Q: The target is the AbiEi antitoxin, a transcriptional regulator from a bacterial type IV toxin-antitoxin system.

Target sequence: MRSLPVTFSYSQALEAGLTRWRLYRLRDQGLIERMGHGLYRRHDAEAADIDLVELAHRAPPATLCLTSALARHGLTDEIPSRIDVALPRGRHRPATAAPVAWHAFDPATFEVGRAELPLDPETSIGLYGPERSIIDALRLRHREGPELAYPALRRWLRRDGAAPAKLLAMARYFPQAERPLREALEILL

Starting minibinder: RLTKREKKLEKYARIFDRFFRQFKYLFNAFANSRNYRPSKKFLEEFEELSKQFLKFLKKFLAFLKEN

Computed backbone of the complex, before any changes:
Amino acid sequence: MRSLPVTFSYSQALEAGLTRWRLYRLRDQGLIERMGHGLYRRHDAEAADIDLVELAHRAPPATLCLTSALARHGLTDEIPSRIDVALPRGRHRPATAAPVAWHAFDPATFEVGRAELPLDPETSIGLYGPERSIIDALRLRHREGPELAYPALRRWLRRDGAAPAKLLAMARYFPQAERPLREALEILL
Amino acid sequence: RLTKREKKLEKYARIFDRFFRQFKYLFNAFANSRNYRPSKKFLEEFEELSKQFLKFLKKFLAFLKEN
Repeated sequence: MRSLPVTFSYSQALEAGLTRWRLYRLRDQGLIERMGHGLYRRHDAEAADIDLVELAHRAPPATLCLTSALARHGLTDEIPSRIDVALPRGRHRPATAAPVAWHAFDPATFEVGRAELPLDPETSIGLYGPERSIIDALRLRHREGPELAYPALRRWLRRDGAAPAKLLAMARYFPQAERPLREALEILL
Repeated sequence: RLTKREKKLEKYARIFDRFFRQFKYLFNAFANSRNYRPSKKFLEEFEELSKQFLKFLKKFLAFLKEN
């Protein structure tokens, strides 16, 4: 138990020398909590968003995107019923207890605008920054709806330090967003 | 087939379920702490979750009042 990370798999527990019986006894005693199939978290663990912690563990490239990322940046009042998570196209989408909407993003540009969001001292998950999240909403507006992108862009433009050049630079990685961005800036500026 | 109103109500139900999962985890963690003393991190997470839940409740109430 002491040699295990705060969030650990069944396999990690066995590698640390716990038997199946001892693992289940610890769970029954309330010393660990089962977060989903084969995944456990110590009850003395620092409080964290358990859905995001699960995602970080099951899918290391997992990156918050679209509505979920925009909401974290304060750029939308939409409350998603599922967590919007990007994976590089072709990566396996694991089963999760967390309610996820998976998005397959191009591996060539997957890391563009991606940062880390700390969840606890041992765990972080990817989070697209404000500019990348706006560009994603624009390029995907026909699937996600225009109501996501344009209000988010308007809010972003009103922030201190907002520089349209940052969005235009981001859009160079995503040609499908260039024209809609320029058109929106002409209206909003 | 579900109406637009019924689909939106199902979306709100899923959002409720998300918040309940998070609150249940936080309360279980608190109940398992010695002397029921909340940590600083617990208070931060609880406050943030509560703020988002209140935002949701306002939206849900507005939806109910439109009908």

A: The structures and binding effects here are model predictions, so experiments could show something different.

Q: Binder N28, on helix 1, grazes target E33 and H43. Would the N28->G variant bind more weakly than our starting reference, or more strongly?

A: Probably neither; they are predicted to be roughly equal, so the reference stays. Glycine makes no lasting contact, suggesting the asparagine adds little.

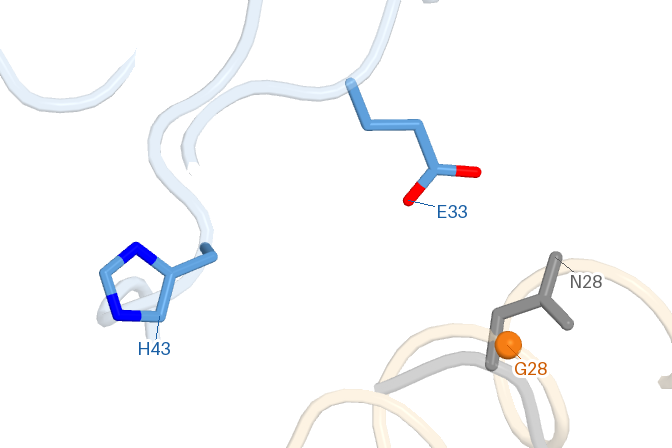
N28->G beside target E33 and H43, with the old side chain gray, the new one orange and target residues blue. Dashes in these pictures mark polar contacts in a single prediction; only those that persist from model to model count as bonds in the text.

Q: On helix 1, binder R14 sits near the like-charged target R82, and Q22 hydrogen-bonds to target D49 and D51. On helix 2, K55 salt-bridges target D77 and touches I79. With R14->T/Q22->V/K55->F, is binding tightened or loosened?

A: Greatly loosened, by the look of the prediction, with no reliable placement of the binder. Valine and phenylalanine cannot replace those polar bonds to the aspartates, a plausible cause, though no mutation is isolated.

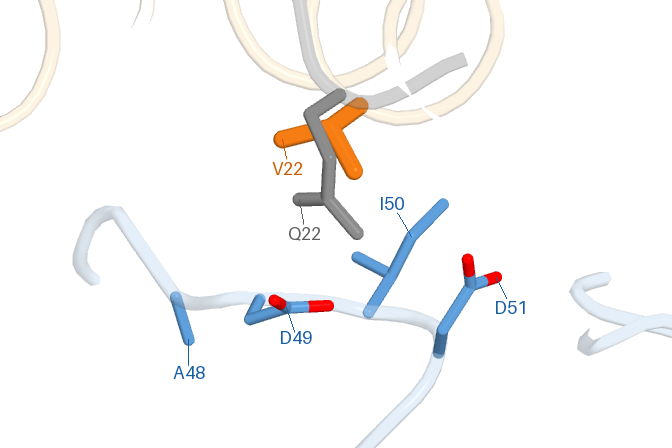
Q22->V near target A48, D49, I50 and D51.

Q: On helix 2, binder K41 rests against target E46 and A47, while F42 brushes that alanine. Would K41->E/F42->Q hurt how the binder sticks?

A: No, the prediction shows no real effect, and neither is kept. The glutamate lies near the like-charged target E46, apparently at little net cost.

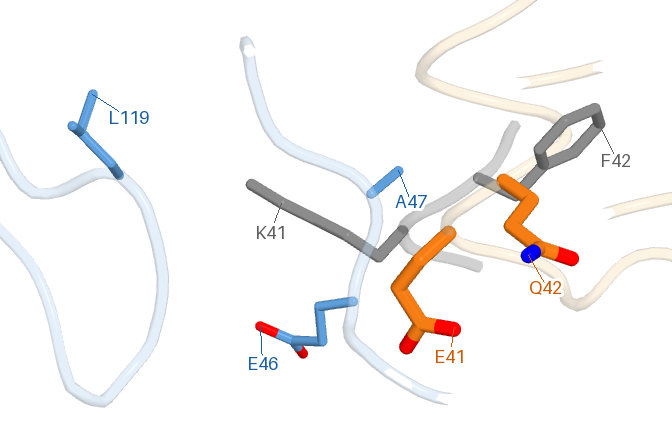
K41->E/F42->Q near target E46 and A47.

Q: If we swap that same lysine using K41->S, does the binder hold on any differently?

A: Yes, it is expected to hold on better, and becomes the reference. Serine still touches target E46 and hydrogen-bonds to the A47 backbone, so a short hydroxyl side chain may suit this close approach. Binder Q22 also gains a bond to the target's I50 backbone.

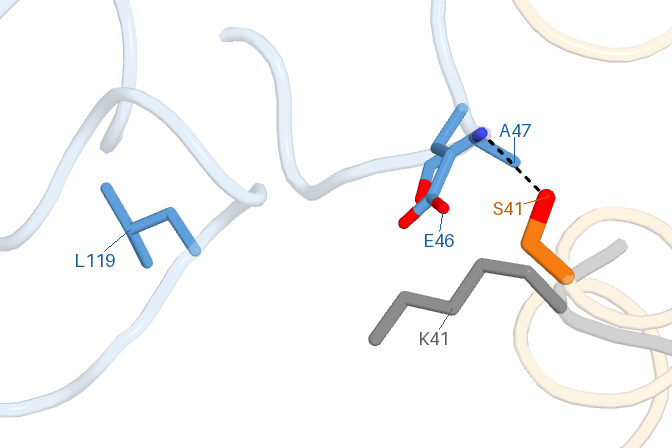
K41->S near target E46 and A47.

Q: On helix 2, binder E45 lies against target A47 and A48, while K59 bonds to the target's D77 backbone and touches I79. Would E45->S/K59->R bind more weakly or more strongly?

A: About equally, as modelled, so the reference stands. Arginine, also long and positive, reproduces the lysine's contacts. Serine only skims target A47, suggesting the glutamate's packing is dispensable.

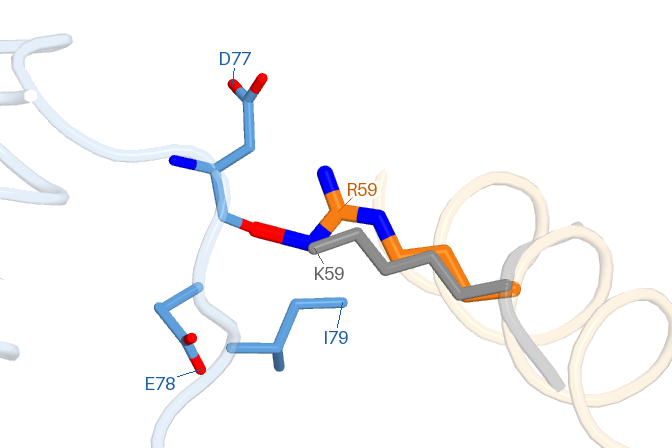
K59->R near target D77, E78 and I79.

Q: Binder R18, on helix 1, hydrogen-bonds to the target's P80 backbone and leans on I83 and P99. Does R18->K tighten or loosen binding?

A: It is predicted to loosen it sharply, leaving no dependable bound arrangement. Lysine keeps the charge, so the site probably needs arginine's reach and its flat, hydrogen-bonding guanidinium group.

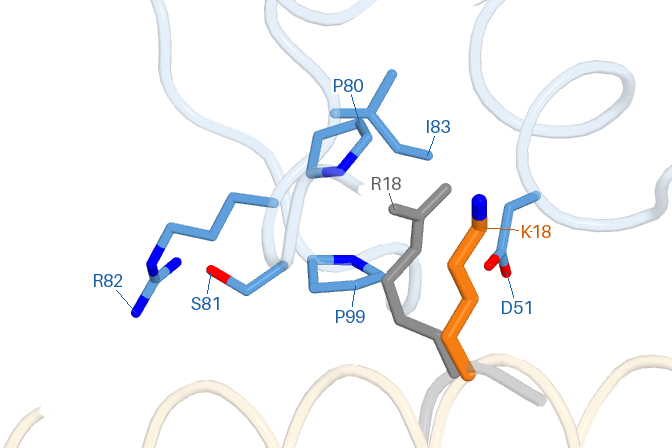
R18->K near target P80, I83 and P99.

Q: On helix 1, binder D17 has no regular target contact, and A29 grazes target E33 and H43. Would D17->N/A29->V hurt binding?

A: No, it is predicted to help, and both enter the reference. Asparagine finds no steady partner and valine only brushes target H43. Binder K55 gains packing against target I79, but the contacts don't really explain the improvement.

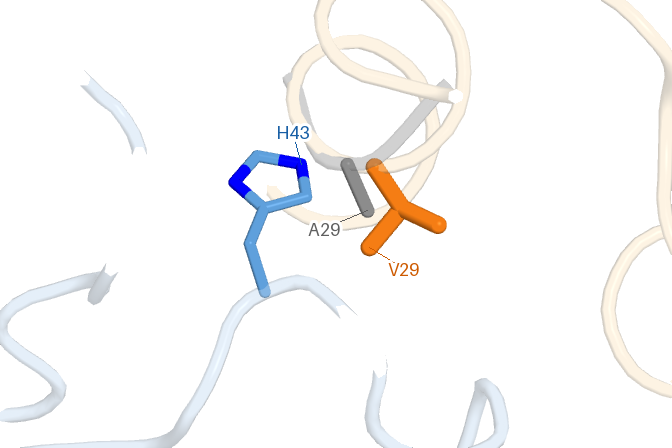
A29->V near target H43.

Q: Binder Y25, on helix 1, hydrogen-bonds to target R41 and nestles against it and I50. If we swap in Y25->E, does the hold change?

A: Yes, the modelled binder loses much of its hold. Glutamate touches target A47 and I50 but doesn't pair with R41, despite the opposite charge. Binder R18 and Q22 also lose their bonds to target P80 and D51, respectively, so the aromatic ring may help seat the helix.

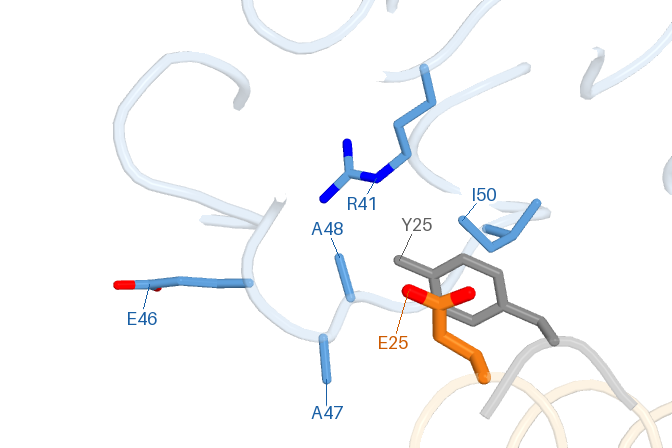
Y25->E near target R41, A47 and I50.

Q: In this reference, binder N28 hydrogen-bonds to target E33, and N32, a helical turn away, touches target H43. Would N28->G/N32->Q be weaker or stronger?

A: Probably neither; computed binding is similar, and the pair isn't kept. Glutamine retains the contact with target H43 and bonds to the G30 backbone, perhaps offsetting the lost bond to E33.

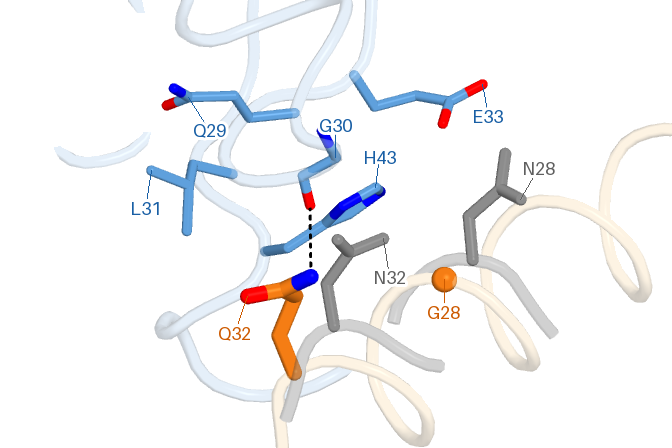
N28->G/N32->Q near target G30, E33 and H43.

Q: Binder R14 now hydrogen-bonds to target S81, and R18 still bonds to the target's P80 backbone. With R14->I/R18->Q, is binding tightened or loosened?

A: Loosened severely, the prediction suggests, with no trustworthy docked position. Given R18->K, losing that arginine could be enough; the share due to R14->I is unknown.

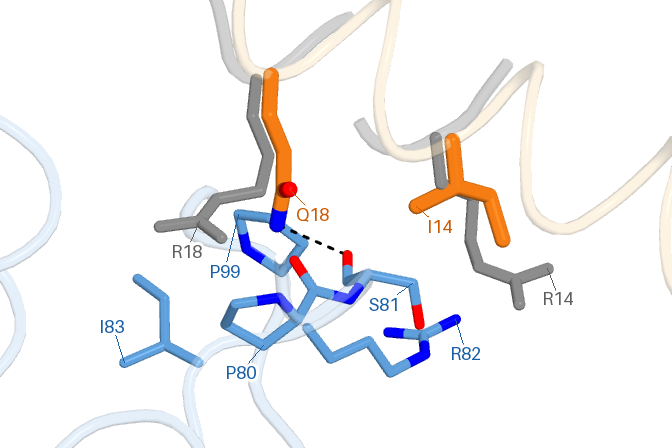
R14->I/R18->Q near target P80, S81, R82 and P99.

Q: Binder N32 touches target H43, while L49 and Q52, on the binder's helix 2, lack steady target contacts. Would N32->Q/L49->F/Q52->L hurt how it sticks?

A: No, it is expected to help, making this the reference. Glutamine still touches target H43, and the other two gain no consistent partner. Elsewhere, binder K55 gains a salt bridge to target D77, and Q22 shifts its bonds from target D49 and D51 to the A48 and I50 backbones. The helices may settle differently, but no single mutation can be credited.

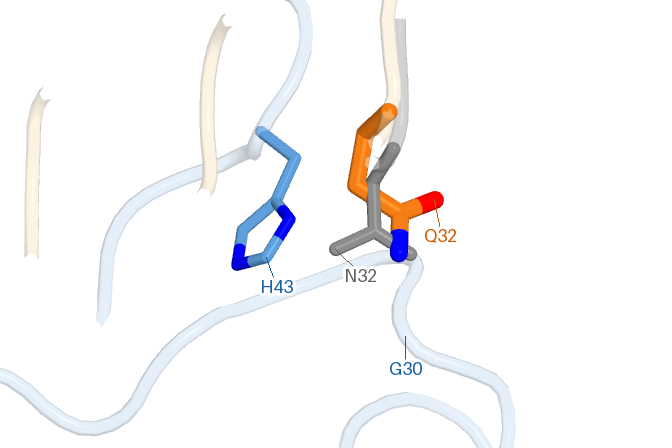
N32->Q near target G30 and H43.

Q: Binder N28 now just brushes target E33 and H43, and N35, in the binder's connecting loop, has no stable target contact. With N28->G/N35->G swapped in, does it hold on differently?

A: Yes, its predicted hold is far weaker, and its position becomes uncertain. Since N28->G is tolerated in earlier variants, suspicion falls on N35->G or the combination, which may make the turn between the helices too flexible.

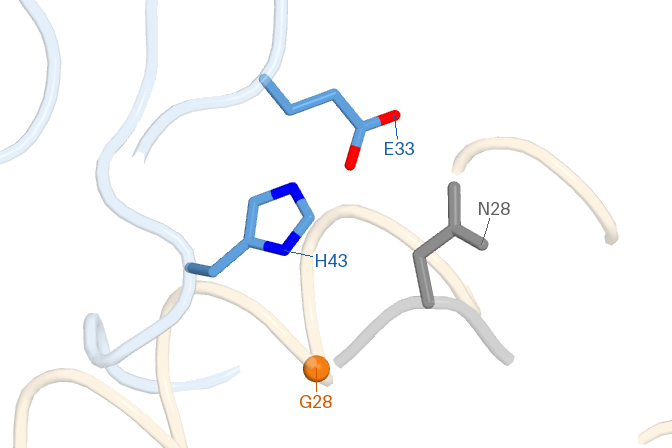
N28->G near target E33 and H43, with the variant laid onto the reference's pose.

Q: Binder F19 on helix 1, and E48 and F53 on helix 2, make no sustained target contact, while N28 still touches only lightly. Would F19->I/N28->G/E48->K/F53->Y bind more weakly or more strongly?

A: More strongly, according to the prediction, and all four join the reference. The lysine salt-bridges target D49, though it also nears the positive R72. Glycine skims target G30 and H43, and the other two remain without steady contacts. Matching the aspartate's charge is a plausible reason, but no variant isolates it.

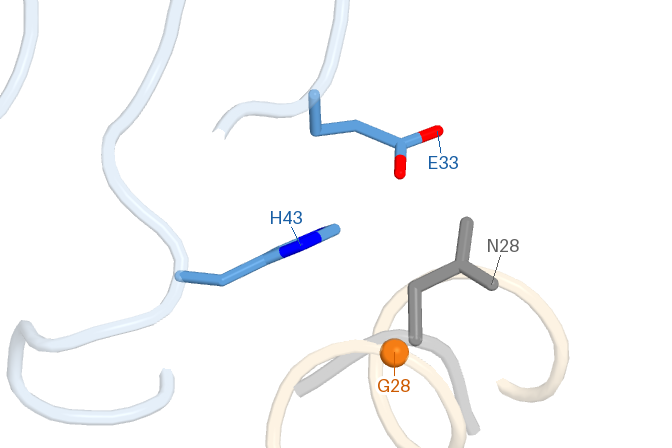
N28->G near target E33 and H43.

Q: Binder L2, in the N-terminal loop, has no regular target partner. Does L2->K tighten or loosen binding?

A: Seemingly neither in the model, so the reference stays. Lysine finds no partner either, probably because it lies too far from the target.

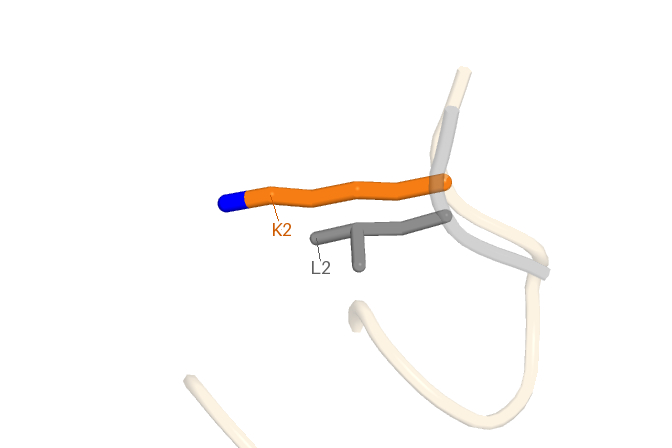
L2->K, with no target residue close enough to draw.

Q: Binder R21, on helix 1, salt-bridges target D51 and bonds to the M35 backbone. Binder Y25 bonds to target R41 amid broad packing, E45 touches target A47 and A48, and K48 pairs with target D49. Would R21->M/Y25->Q/E45->D/K48->F hurt binding?

A: Yes, it's predicted to hurt badly, and no convincing complex emerges. Removing the salt bridges along with the tyrosine ring probably costs too much, though their effects can't be separated.

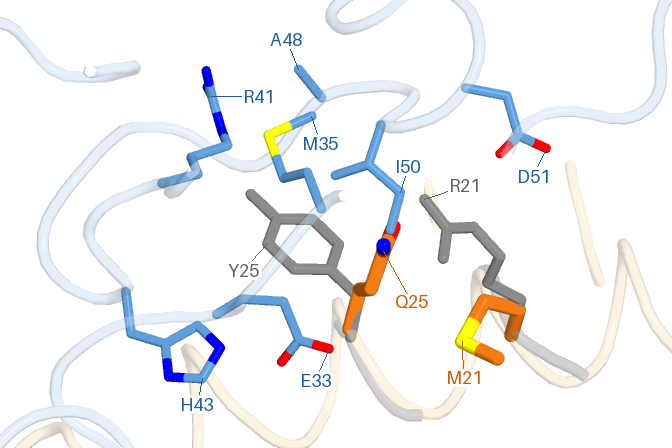
R21->M/Y25->Q near target M35, R41, I50 and D51, with the variant laid onto the reference's pose.

Q: Which design comes out best overall?

A: The one carrying D17->N/F19->I/N28->G/A29->V/N32->Q/K41->S/E48->K/L49->F/Q52->L/F53->Y, which is predicted to bind far better than the start, with a confidently modelled interface.

Its sequence: RLTKREKKLEKYARIFNRIFRQFKYLFGVFAQSRNYRPSKSFLEEFEKFSKLYLKFLKKFLAFLKEN

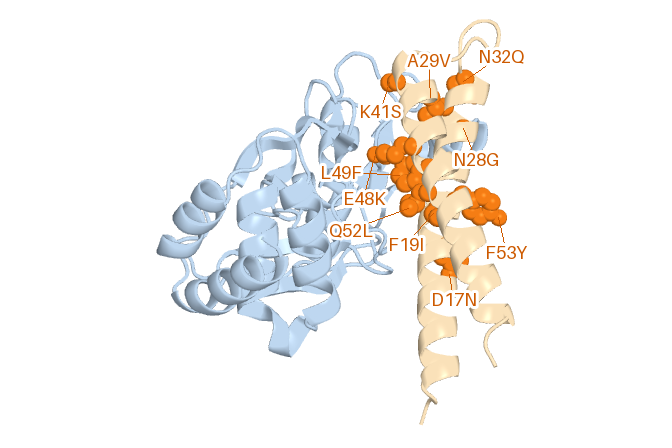
The final complex, with the target pale blue, the binder pale orange and side chains that differ from the start as orange spheres.

Q: What does this target want from a binder?

A: On helix 1, the predictions most clearly favor arginine at 18, reaching the target's P80 backbone, and tyrosine at 25, against target R41 and I50. They also favor positive or hydrogen-bonding partners for the target's aspartates, although that evidence comes from combined mutations: binder R21, Q22 and K48 meet target D49 and D51, while binder K55 and K59 meet target D77.

Hydrophobic binder I15 and L52 cover target I79 in the final model, and a small serine at 41 suits the target's A47 backbone. Binder positions 2 and 28 look tolerant, and 59 accepts arginine.

The predictions argue against lysine at 18, glutamate at 25, replacing several aspartate partners with hydrophobic residues, and pairing glycines at 28 and 35.